Target, the ascorbate-specific PTS system EIIA component from Gammaproteobacteria: MLKALLVEANAIQLQVDAKNWQEALDIAARPLLEHHFINPSYLHAIKTTTEETGPYYVFEDERFALPHARPEDGVNRLGFSLVTLKHPITIQSSPEVDLIIMLCALDGHSHIEQGLRPIFERLSDARIREQLKQATTKEEVLNLL

Starting design, a 75-residue minibinder: SREERAVRKSLKFFSKFVVYLPQGFPNSDDGTERSEDFELLLDMGVDYLRKQGASADAIDEFRREIQELIKELLR

Structure prediction before any mutation:
């Protein structure tokens, strides 16, 4: 599911340059917008919530970000976008991150079972996180997931 | 301890997502469909603790602390 949805959206972008967290979110959202997984309102909701409450989607010890909003914020289908950054960024006052996985889901059940659970199962492993951050090909990423 | 660290990781993970449950906060008095989404998220945290070898007591502590977090968020 995770791998197939990344491929369908062409949403694996590796060693990317982003100037700041707003640009990093734009980059992550772009394939999901282009393939109609999300509406622009979804990206807007993520940014607005970040500004109001801080980077609620950053895993500080694990140094990755899982940006997401609610299905009613503008999701058309279940999707994922994976970005690794050549140069780590901060999201406001967070520690630096260089791995970003954006998640969108149609309802609470799929958000949890088809979104969060698969991501957590893989990304709880520090070896997988490090190998993803070092990957230079889409095949490397797909083999780790 | 490893067990305490695993409980803290599950609480940290869980707390990041409770606020953004698609249908709002669980209704603690009703046990409706919103409670189902909460139960799925809770089950994910419990599965993590089991994979880390956590005792039944540690899993019970995680459940209790999540219930306290929900009470605070519903206020």
């Amino acid at each position: 599911m995770l791998k197939a949805l990344l491929v369908e959206a062409n949403a694996i972008q590796l060693q990317v340059d982003a100037k700041n967290w707003q640009e990093a979110l734009d980059i992550a959202a772009r394939p999901l917008l282009e393939h109609h997984f999300i509406n622009p309102s979804y990206l807007h909701a993520i940014k607005t919530t970040t500004e109001e409450t801080g980077p609620y989607y950053v895993f500080e010890d694990e140094r990755f970000a899982l940006p997401h909003a609610r299905p009613e914020d503008g999701v058309n289908r279940l999707g994922f976008s994976l970005v690794t950054l050549k140069h780590p960024i901060t999201i406001q006052s967070s520690p630096e991150v260089d791995l970003i996985i954006m998640l969108c889901a149609l309802d609470g059940h799929s958000h949890i079972e088809q979104g969060l659970r698969p991501i957590f199962e893989r990304l709880s492993d520090a070896r997988i996180r490090e190998q993803l951050k070092q990957a230079t090909t889409k095949e490397e990423v797909l083999n780790l997931l | 301890s490893r067990e305490e660290r695993a409980v803290r990781k599950s609480l940290k993970f869980f707390s990041k997502f409770v606020v953004y449950l698609p249908q709002g906060f669980p209704n603690s008095d009703d046990g409706t469909e919103r409670s189902e989404d909460f139960e799925l998220l809770l089950d994910m945290g419990v599965d993590y603790l089991r994979k880390q070898g956590a005792s039944a007591d540690a899993i019970d502590e995680f459940r209790r602390e999540i219930q306290e977090l929900i009470k605070e968020l519903l206020r």

The target site included hydrophobic residues (Phe59, Phe64, Ile112, Leu116, Phe120, Leu123), polar rings (Tyr56, Tyr57, His68, His111), an acidic stretch from Glu60 to Glu62, and the basic Arg70 and Arg117. All structures and binding outcomes reported here were computed, not measured.

Each mutant was made from, and compared with, the best binder so far, termed the reference. The first reference was the starting design, which could not be placed reliably on the target.

## Mutant 1

Phe13→Val, Phe17→Arg and Leu41→His together weakened predicted affinity. They removed large hydrophobic side chains from the binder's first helix (13, 17) and second helix (41), but neither design had a dependable binding mode to explain the loss.

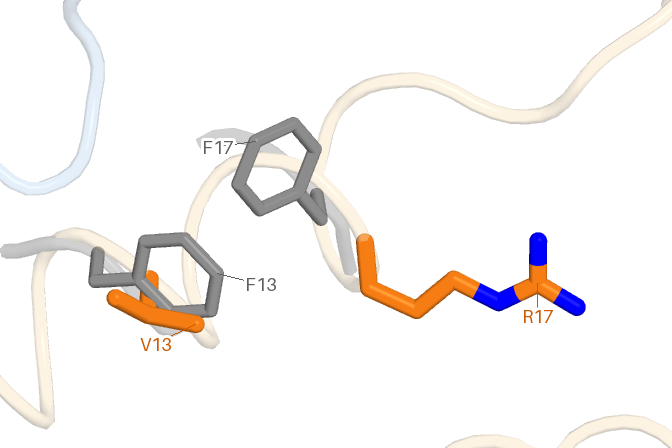
Phe17→Arg and Phe13→Val, with the old binder overlaid on the new pose, old side chains in gray and new in orange; target residues, blue in other close-ups, are too distant to be drawn. In every panel, a dashed line is a polar contact in that particular model; the text goes by what most predictions agree on, which may be fewer bonds.

## Mutant 2

Carrying Leu40→Pro, the modelled complex appeared about as stable as the reference. Proline usually strains a helix, but the binder's placement remained uncertain, so this said little about tolerance. The substitution was not kept.

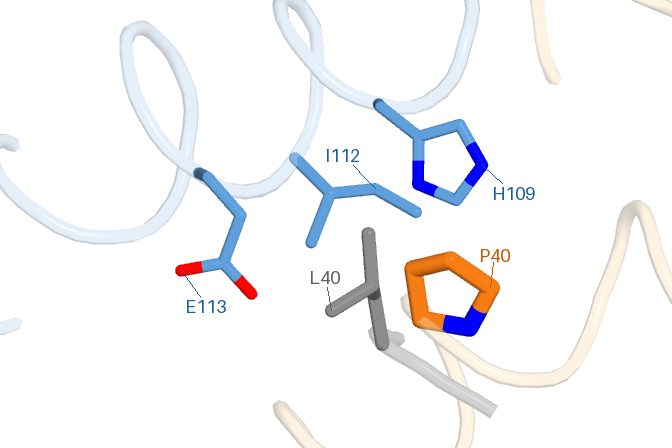
Leu40→Pro with target His109, Ile112 and Glu113.

## Mutant 3

The predicted consequence of Lys16→Phe, Phe17→Val and Tyr48→Glu was weakened binding. One aromatic ring was added and two were removed, with no trustworthy contacts to show which change mattered.

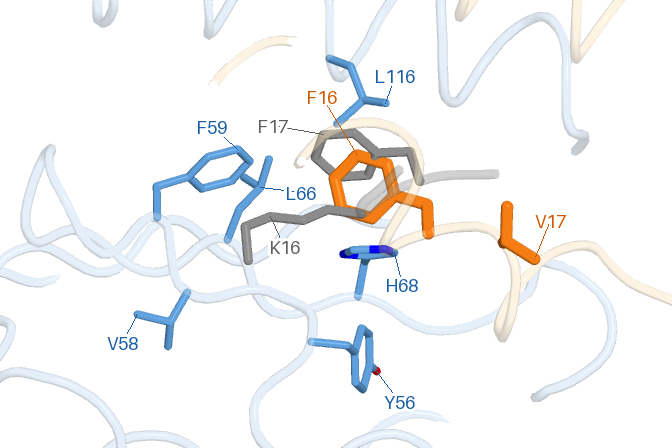
Lys16→Phe and Phe17→Val with target residues including Tyr56, Phe59 and Leu116.

## Mutant 4

With Phe17→Val, Asp43→Asn and Lys51→Phe, the binder was expected to grip the target less well. Its position was again unresolved. Every weaker mutant so far had lost binder Phe17, although always alongside other changes.

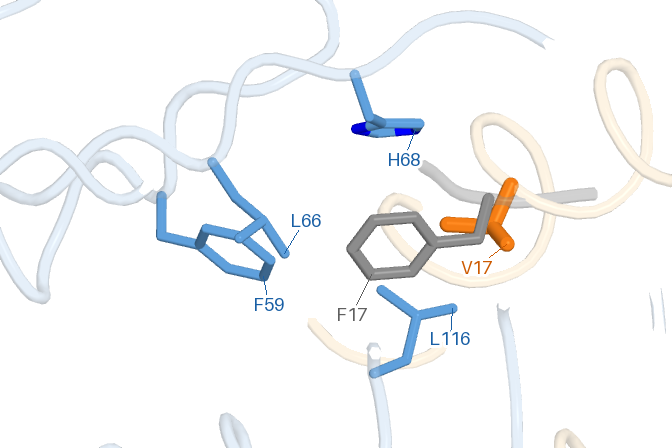
Phe17→Val with target Phe59, Leu66, His68 and Leu116.

## Mutant 5

In the Leu41→Val mutant, predicted recognition of the target was about equal to that of the reference. This binder could be placed, with the shorter, still hydrophobic valine against target Ile112. The contact brought no clear gain, and leucine stayed.

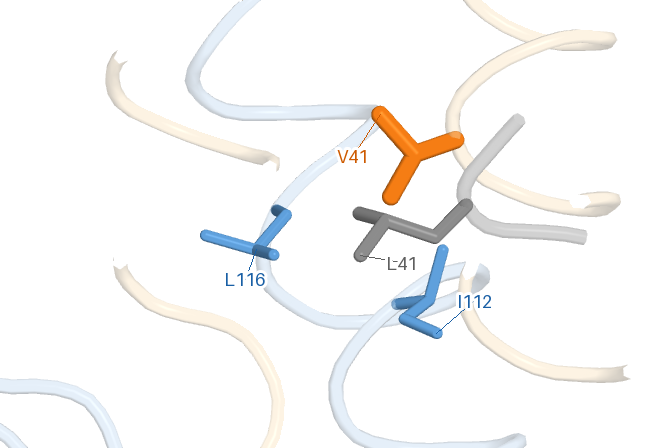
Leu41→Val with target Ile112 and Leu116.

## Mutant 6

Leu40→Met left computed affinity essentially unchanged and was not kept. Exchanging one helix-friendly hydrophobic residue for another in the second helix did not settle the binding mode.

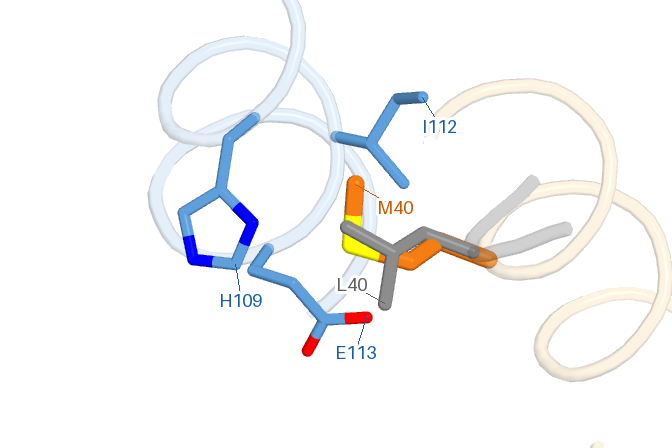
Leu40→Met with target His109, Ile112 and Glu113.

## Mutant 7

Carrying Met44→His, the modelled complex appeared less stable than the reference. A polar ring replaced a flexible nonpolar chain in the second helix, but no reliable contacts were available to account for the result.

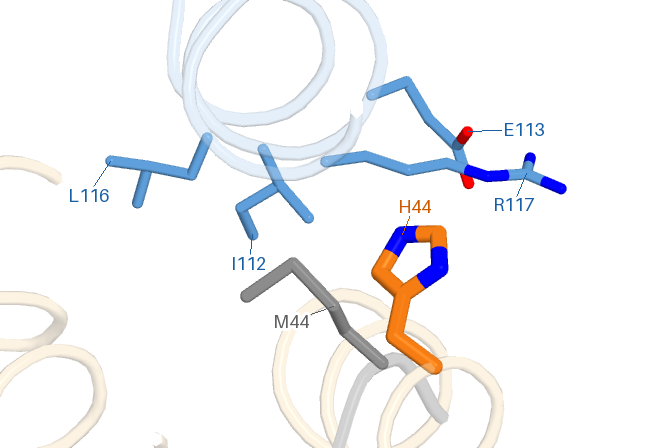
Met44→His with target Ile112, Glu113, Leu116 and Arg117.

## Mutant 8

Met44→Gln resulted in weaker predicted binding. The interface was still undefined, but glutamine resembles methionine in length and flexibility, so this and the histidine result suggested that polarity was unwelcome at binder position 44.

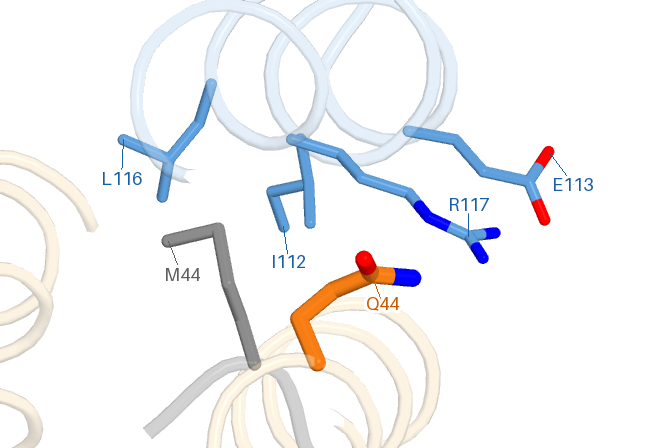
Met44→Gln with target Ile112, Glu113, Leu116 and Arg117.

## Mutant 9

With Leu21→Met, the binder was predicted to grip the target better. It took up a well-defined position, with Met21 in its first helix resting on target Leu116. The unbranched, more flexible methionine may have fitted this surface more easily than leucine. This mutant became the reference.

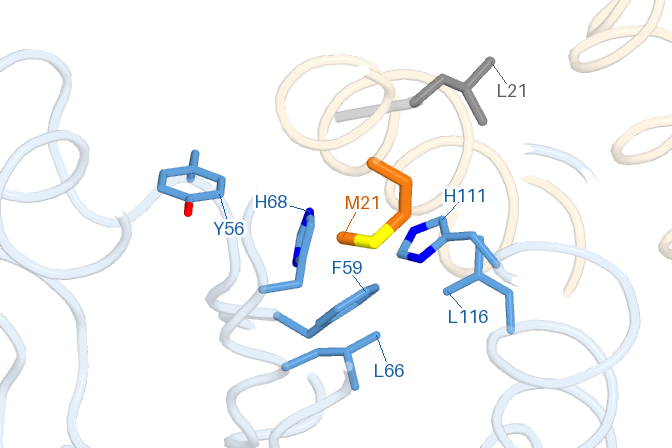
Leu21→Met, with the old binder overlaid on the new pose, among target residues including Phe59, His111 and Leu116.

## Mutant 10

In the mutant combining Phe13→Asp, Lys16→Met and Leu40→Met, predicted recognition was poorer than in the reference, and the defined binding mode was lost. Binder Phe13 had lain against a largely hydrophobic patch including target Phe59, Phe64, Phe120 and Leu123, while binder Lys16 had formed salt bridges with target Asp61 and Glu62. A charge in that patch and the loss of those bridges were both plausible costs. Leu40→Met alone had been neutral in the starting design.

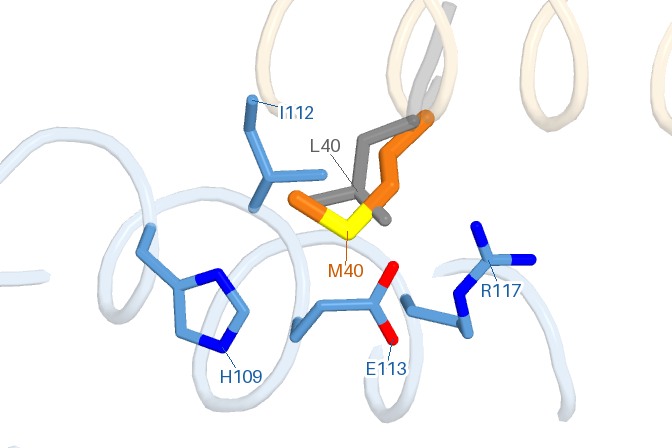
Leu40→Met with target His109, Ile112, Glu113 and Arg117.

## Mutant 11

Asn27→Glu left predicted affinity about where it was and was not adopted. This binder loop residue had only grazed target Gly108, and glutamate made no lasting contact, consistent with a peripheral position.

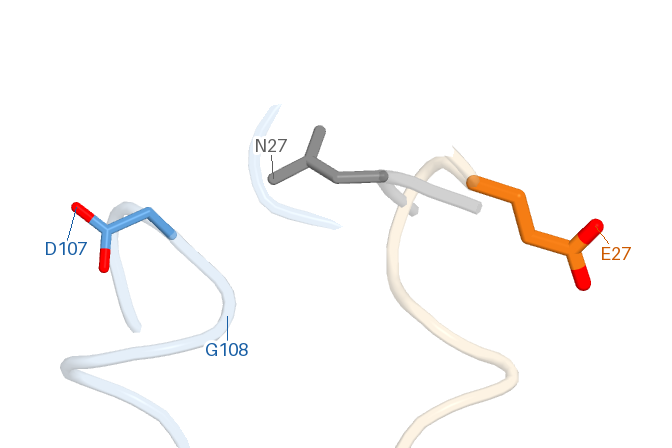
Asn27→Glu with target Asp107 and Gly108.

## Mutant 12

Carrying Phe17→Leu, Leu40→Tyr and Leu41→Ala, the modelled complex appeared far less stable than the reference, and its geometry became uncertain. Binder Phe17 had contacted target Phe59, Leu116 and Phe120, and both binder leucines had met target Ile112. Disturbed packing on both helices may have explained the large loss, but the contributions could not be separated.

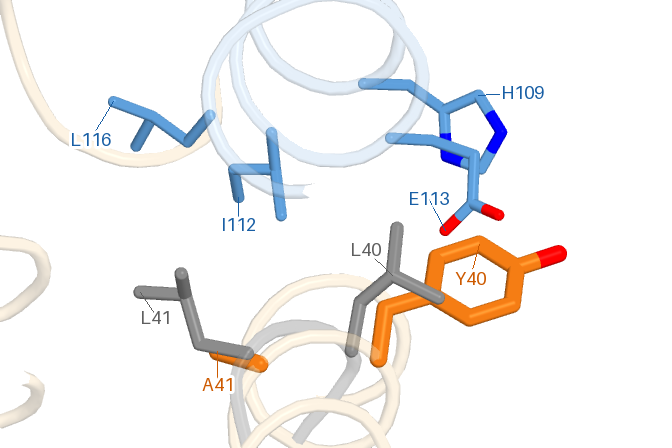
Leu40→Tyr and Leu41→Ala with target His109, Ile112, Glu113 and Leu116.

## Mutant 13

The computed consequence of Phe17→Arg alone was weakened binding. The binder could no longer be placed reliably. Its phenyl ring had sat among target Phe59, Leu116 and Phe120, nonpolar surroundings that would poorly compensate for stripping water from a charged arginine.

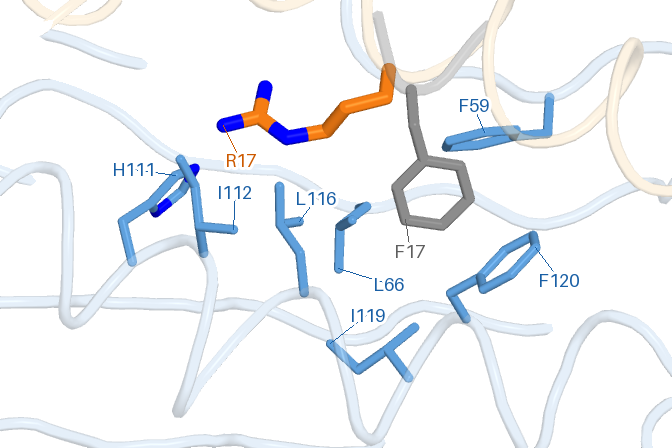
Phe17→Arg, overlaid on the earlier design's pose, with target residues including Phe59, Leu116 and Phe120.

## Mutant 14

With Phe14→His, the binder was predicted to hold the target less well, and its placement became doubtful. Binder Phe14, in the first helix, had leaned against target Phe120. Histidine is also aromatic but smaller and more polar, suggesting that a ring alone was insufficient.

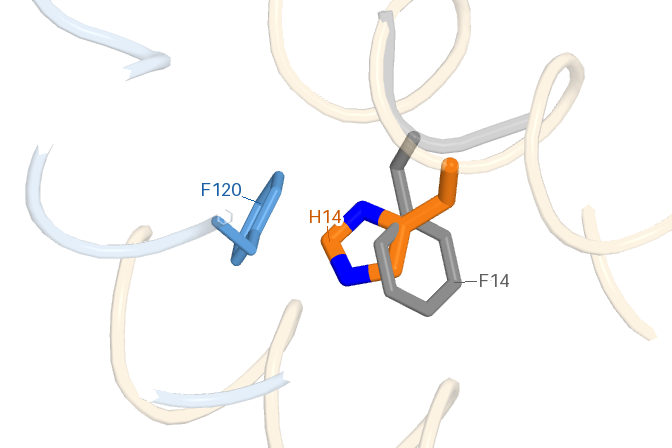
Phe14→His, overlaid on the earlier design's pose, with target Phe120.

## Mutant 15

In the Phe13→Trp mutant, predicted recognition was greatly improved over the reference. Tryptophan kept the same target partners: Phe59, Glu62, Phe64, Phe120, Leu123 and Ser124. Its larger ring system probably covered this patch more fully.

Elsewhere, binder Lys9 reached target Ser124, binder Lys12 formed a salt bridge with target Glu62, and the backbones of binder Gln23 and target Arg70 became hydrogen-bonded. Binder Met44, Tyr48 and Lys51 lost contacts with target Phe120, Ser124 and Glu121, respectively. This mutant, carrying Trp13 and Met21, became the reference.

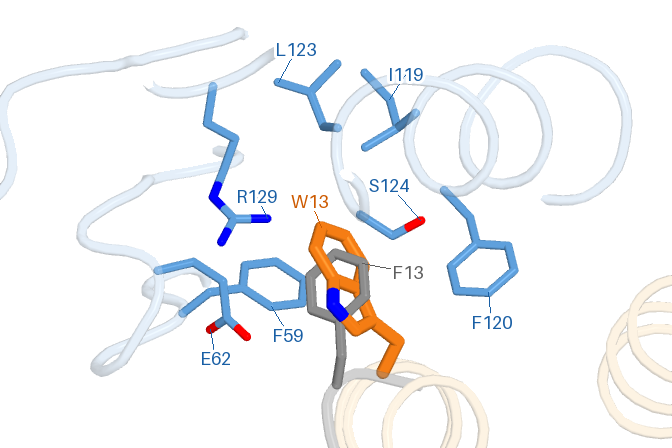
Phe13→Trp with target residues including Phe59, Glu62, Phe120 and Leu123.

## Mutant 16

Leu41→Ala sharply weakened predicted affinity. Leucine had packed against target Ile112, which alanine scarcely reached. The binder shifted: its Phe14 and Phe17 both left target Phe120, and new contacts, including a salt bridge from binder Asp43 to target Arg117, did not compensate. Since valine had been tolerated in the starting design, alanine may have fallen below the bulk needed to support the interface.

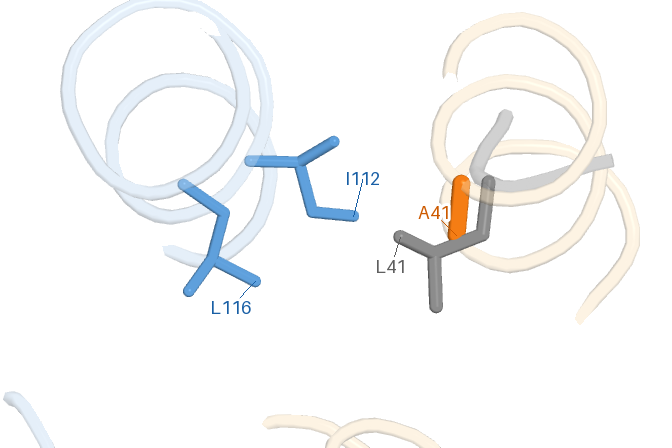
Leu41→Ala with target Ile112 and Leu116.

## Mutant 17

Carrying Lys9→Ile, Asn27→Glu and Met44→Glu, the modelled complex appeared much less stable than the reference and had no dependable arrangement. In the reference, binder Lys9 hydrogen-bonded to target Ser124, binder Asn27 now did so to target Arg70 and Glu72, and binder Met44 lay against target Leu116 and Arg117. A charge at position 44 fitted the earlier losses with polar residues, but any of the three could have contributed, including the once-neutral Asn27→Glu.

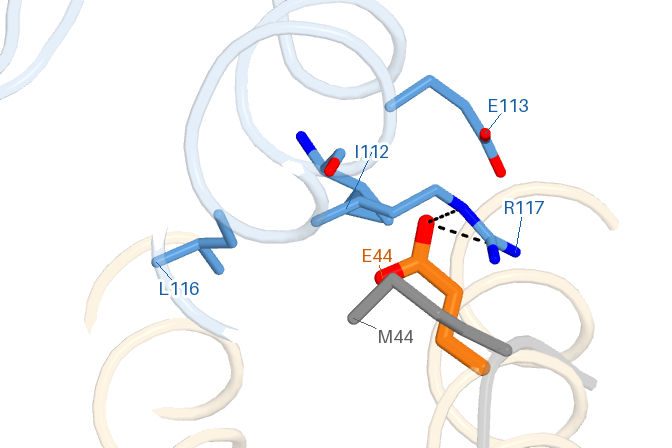
Met44→Glu with target Ile112, Glu113, Leu116 and Arg117.

## Mutant 18

Phe25→Tyr resulted in roughly preserved predicted binding. This ring in the binder's loop kept target Gly108 and His111 as neighbours but exchanged target Ile112 for Pro71 and Asp107. Binder Tyr20 gained contacts while binder Lys16, Gln23 and Pro26 lost some. The changes apparently balanced, and phenylalanine was retained.

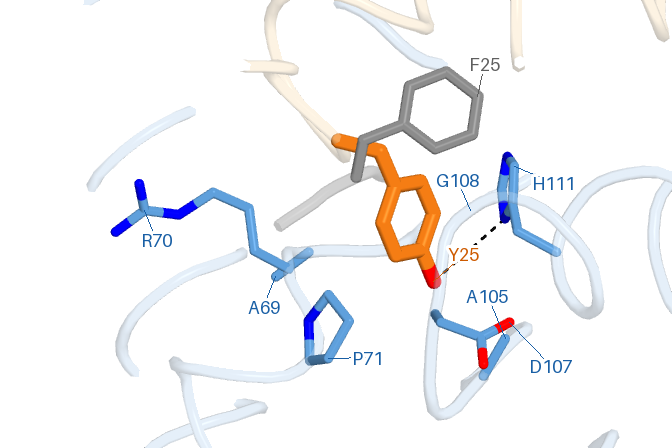
Phe25→Tyr with target residues including Pro71, Asp107, Gly108 and His111.

## Mutant 19

With Gly24→Thr, Leu41→Ile and Tyr48→Trp, the binder was predicted to grip the target better. Glycine, at the end of the first helix, had only skimmed the surface, whereas threonine hydrogen-bonded to target His68 and packed against it and His111. Binder Ile41 and Trp48 kept their predecessors' contacts with target Ile112 and Phe120, respectively.

Binder Tyr20 also met target Tyr57 and replaced binder Lys16 in hydrogen-bonding to the backbone of target Val58. Threonine's new contacts offered a plausible explanation for the gain, but no substitution was tested alone. All three were kept.

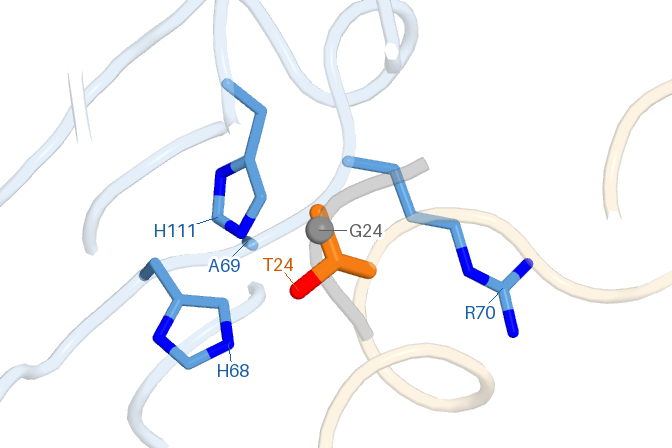
Gly24→Thr with target His68, Ala69, Arg70 and His111.

## Final design and target preferences

Mutant 19 was the best design, with far better predicted binding than the start and a confidently modelled interface. It carried Phe13→Trp, Leu21→Met, Gly24→Thr, Leu41→Ile and Tyr48→Trp.

Final sequence: SREERAVRKSLKWFSKFVVYMPQTFPNSDDGTERSEDFELILDMGVDWLRKQGASADAIDEFRREIQELIKELLR

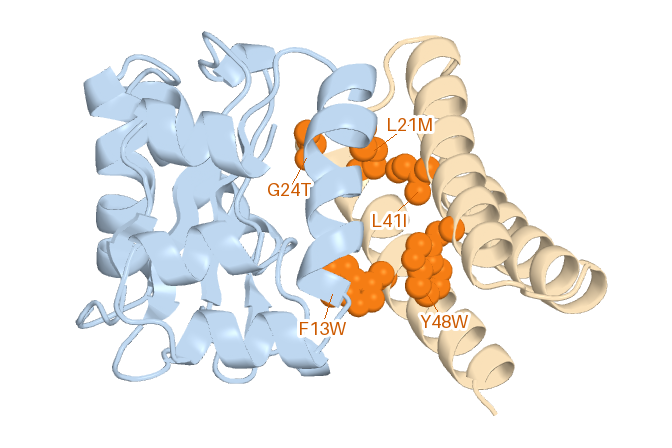
The final complex, with the target in pale blue, the binder in pale orange and side chains that differ from the start as orange spheres.

The predictions favored a large aromatic face on the binder's first helix: tryptophan at 13 and phenylalanine at 14 and 17, covering the hydrophobic surface around target Phe59 and Phe120. They preferred flexible methionine to leucine at 21, which finally lay against target His111 and Ile112. On the second helix, they favored an aliphatic side chain larger than alanine at 41, against target Ile112, and nonpolar methionine at 44, against target Leu116 and Arg117.

Around this core, the best model paired binder Lys12 and Lys16 with the target's acidic stretch, and drew hydrogen bonds from binder Tyr20 and Thr24, although their individual value was not established. Binder positions 25, 27 and 40 tolerated the single substitutions tried, in the backgrounds tested. The predictions argued against shrinking position 41 to alanine and against polar or charged residues in the hydrophobic face, most clearly at binder positions 14, 17 and 44.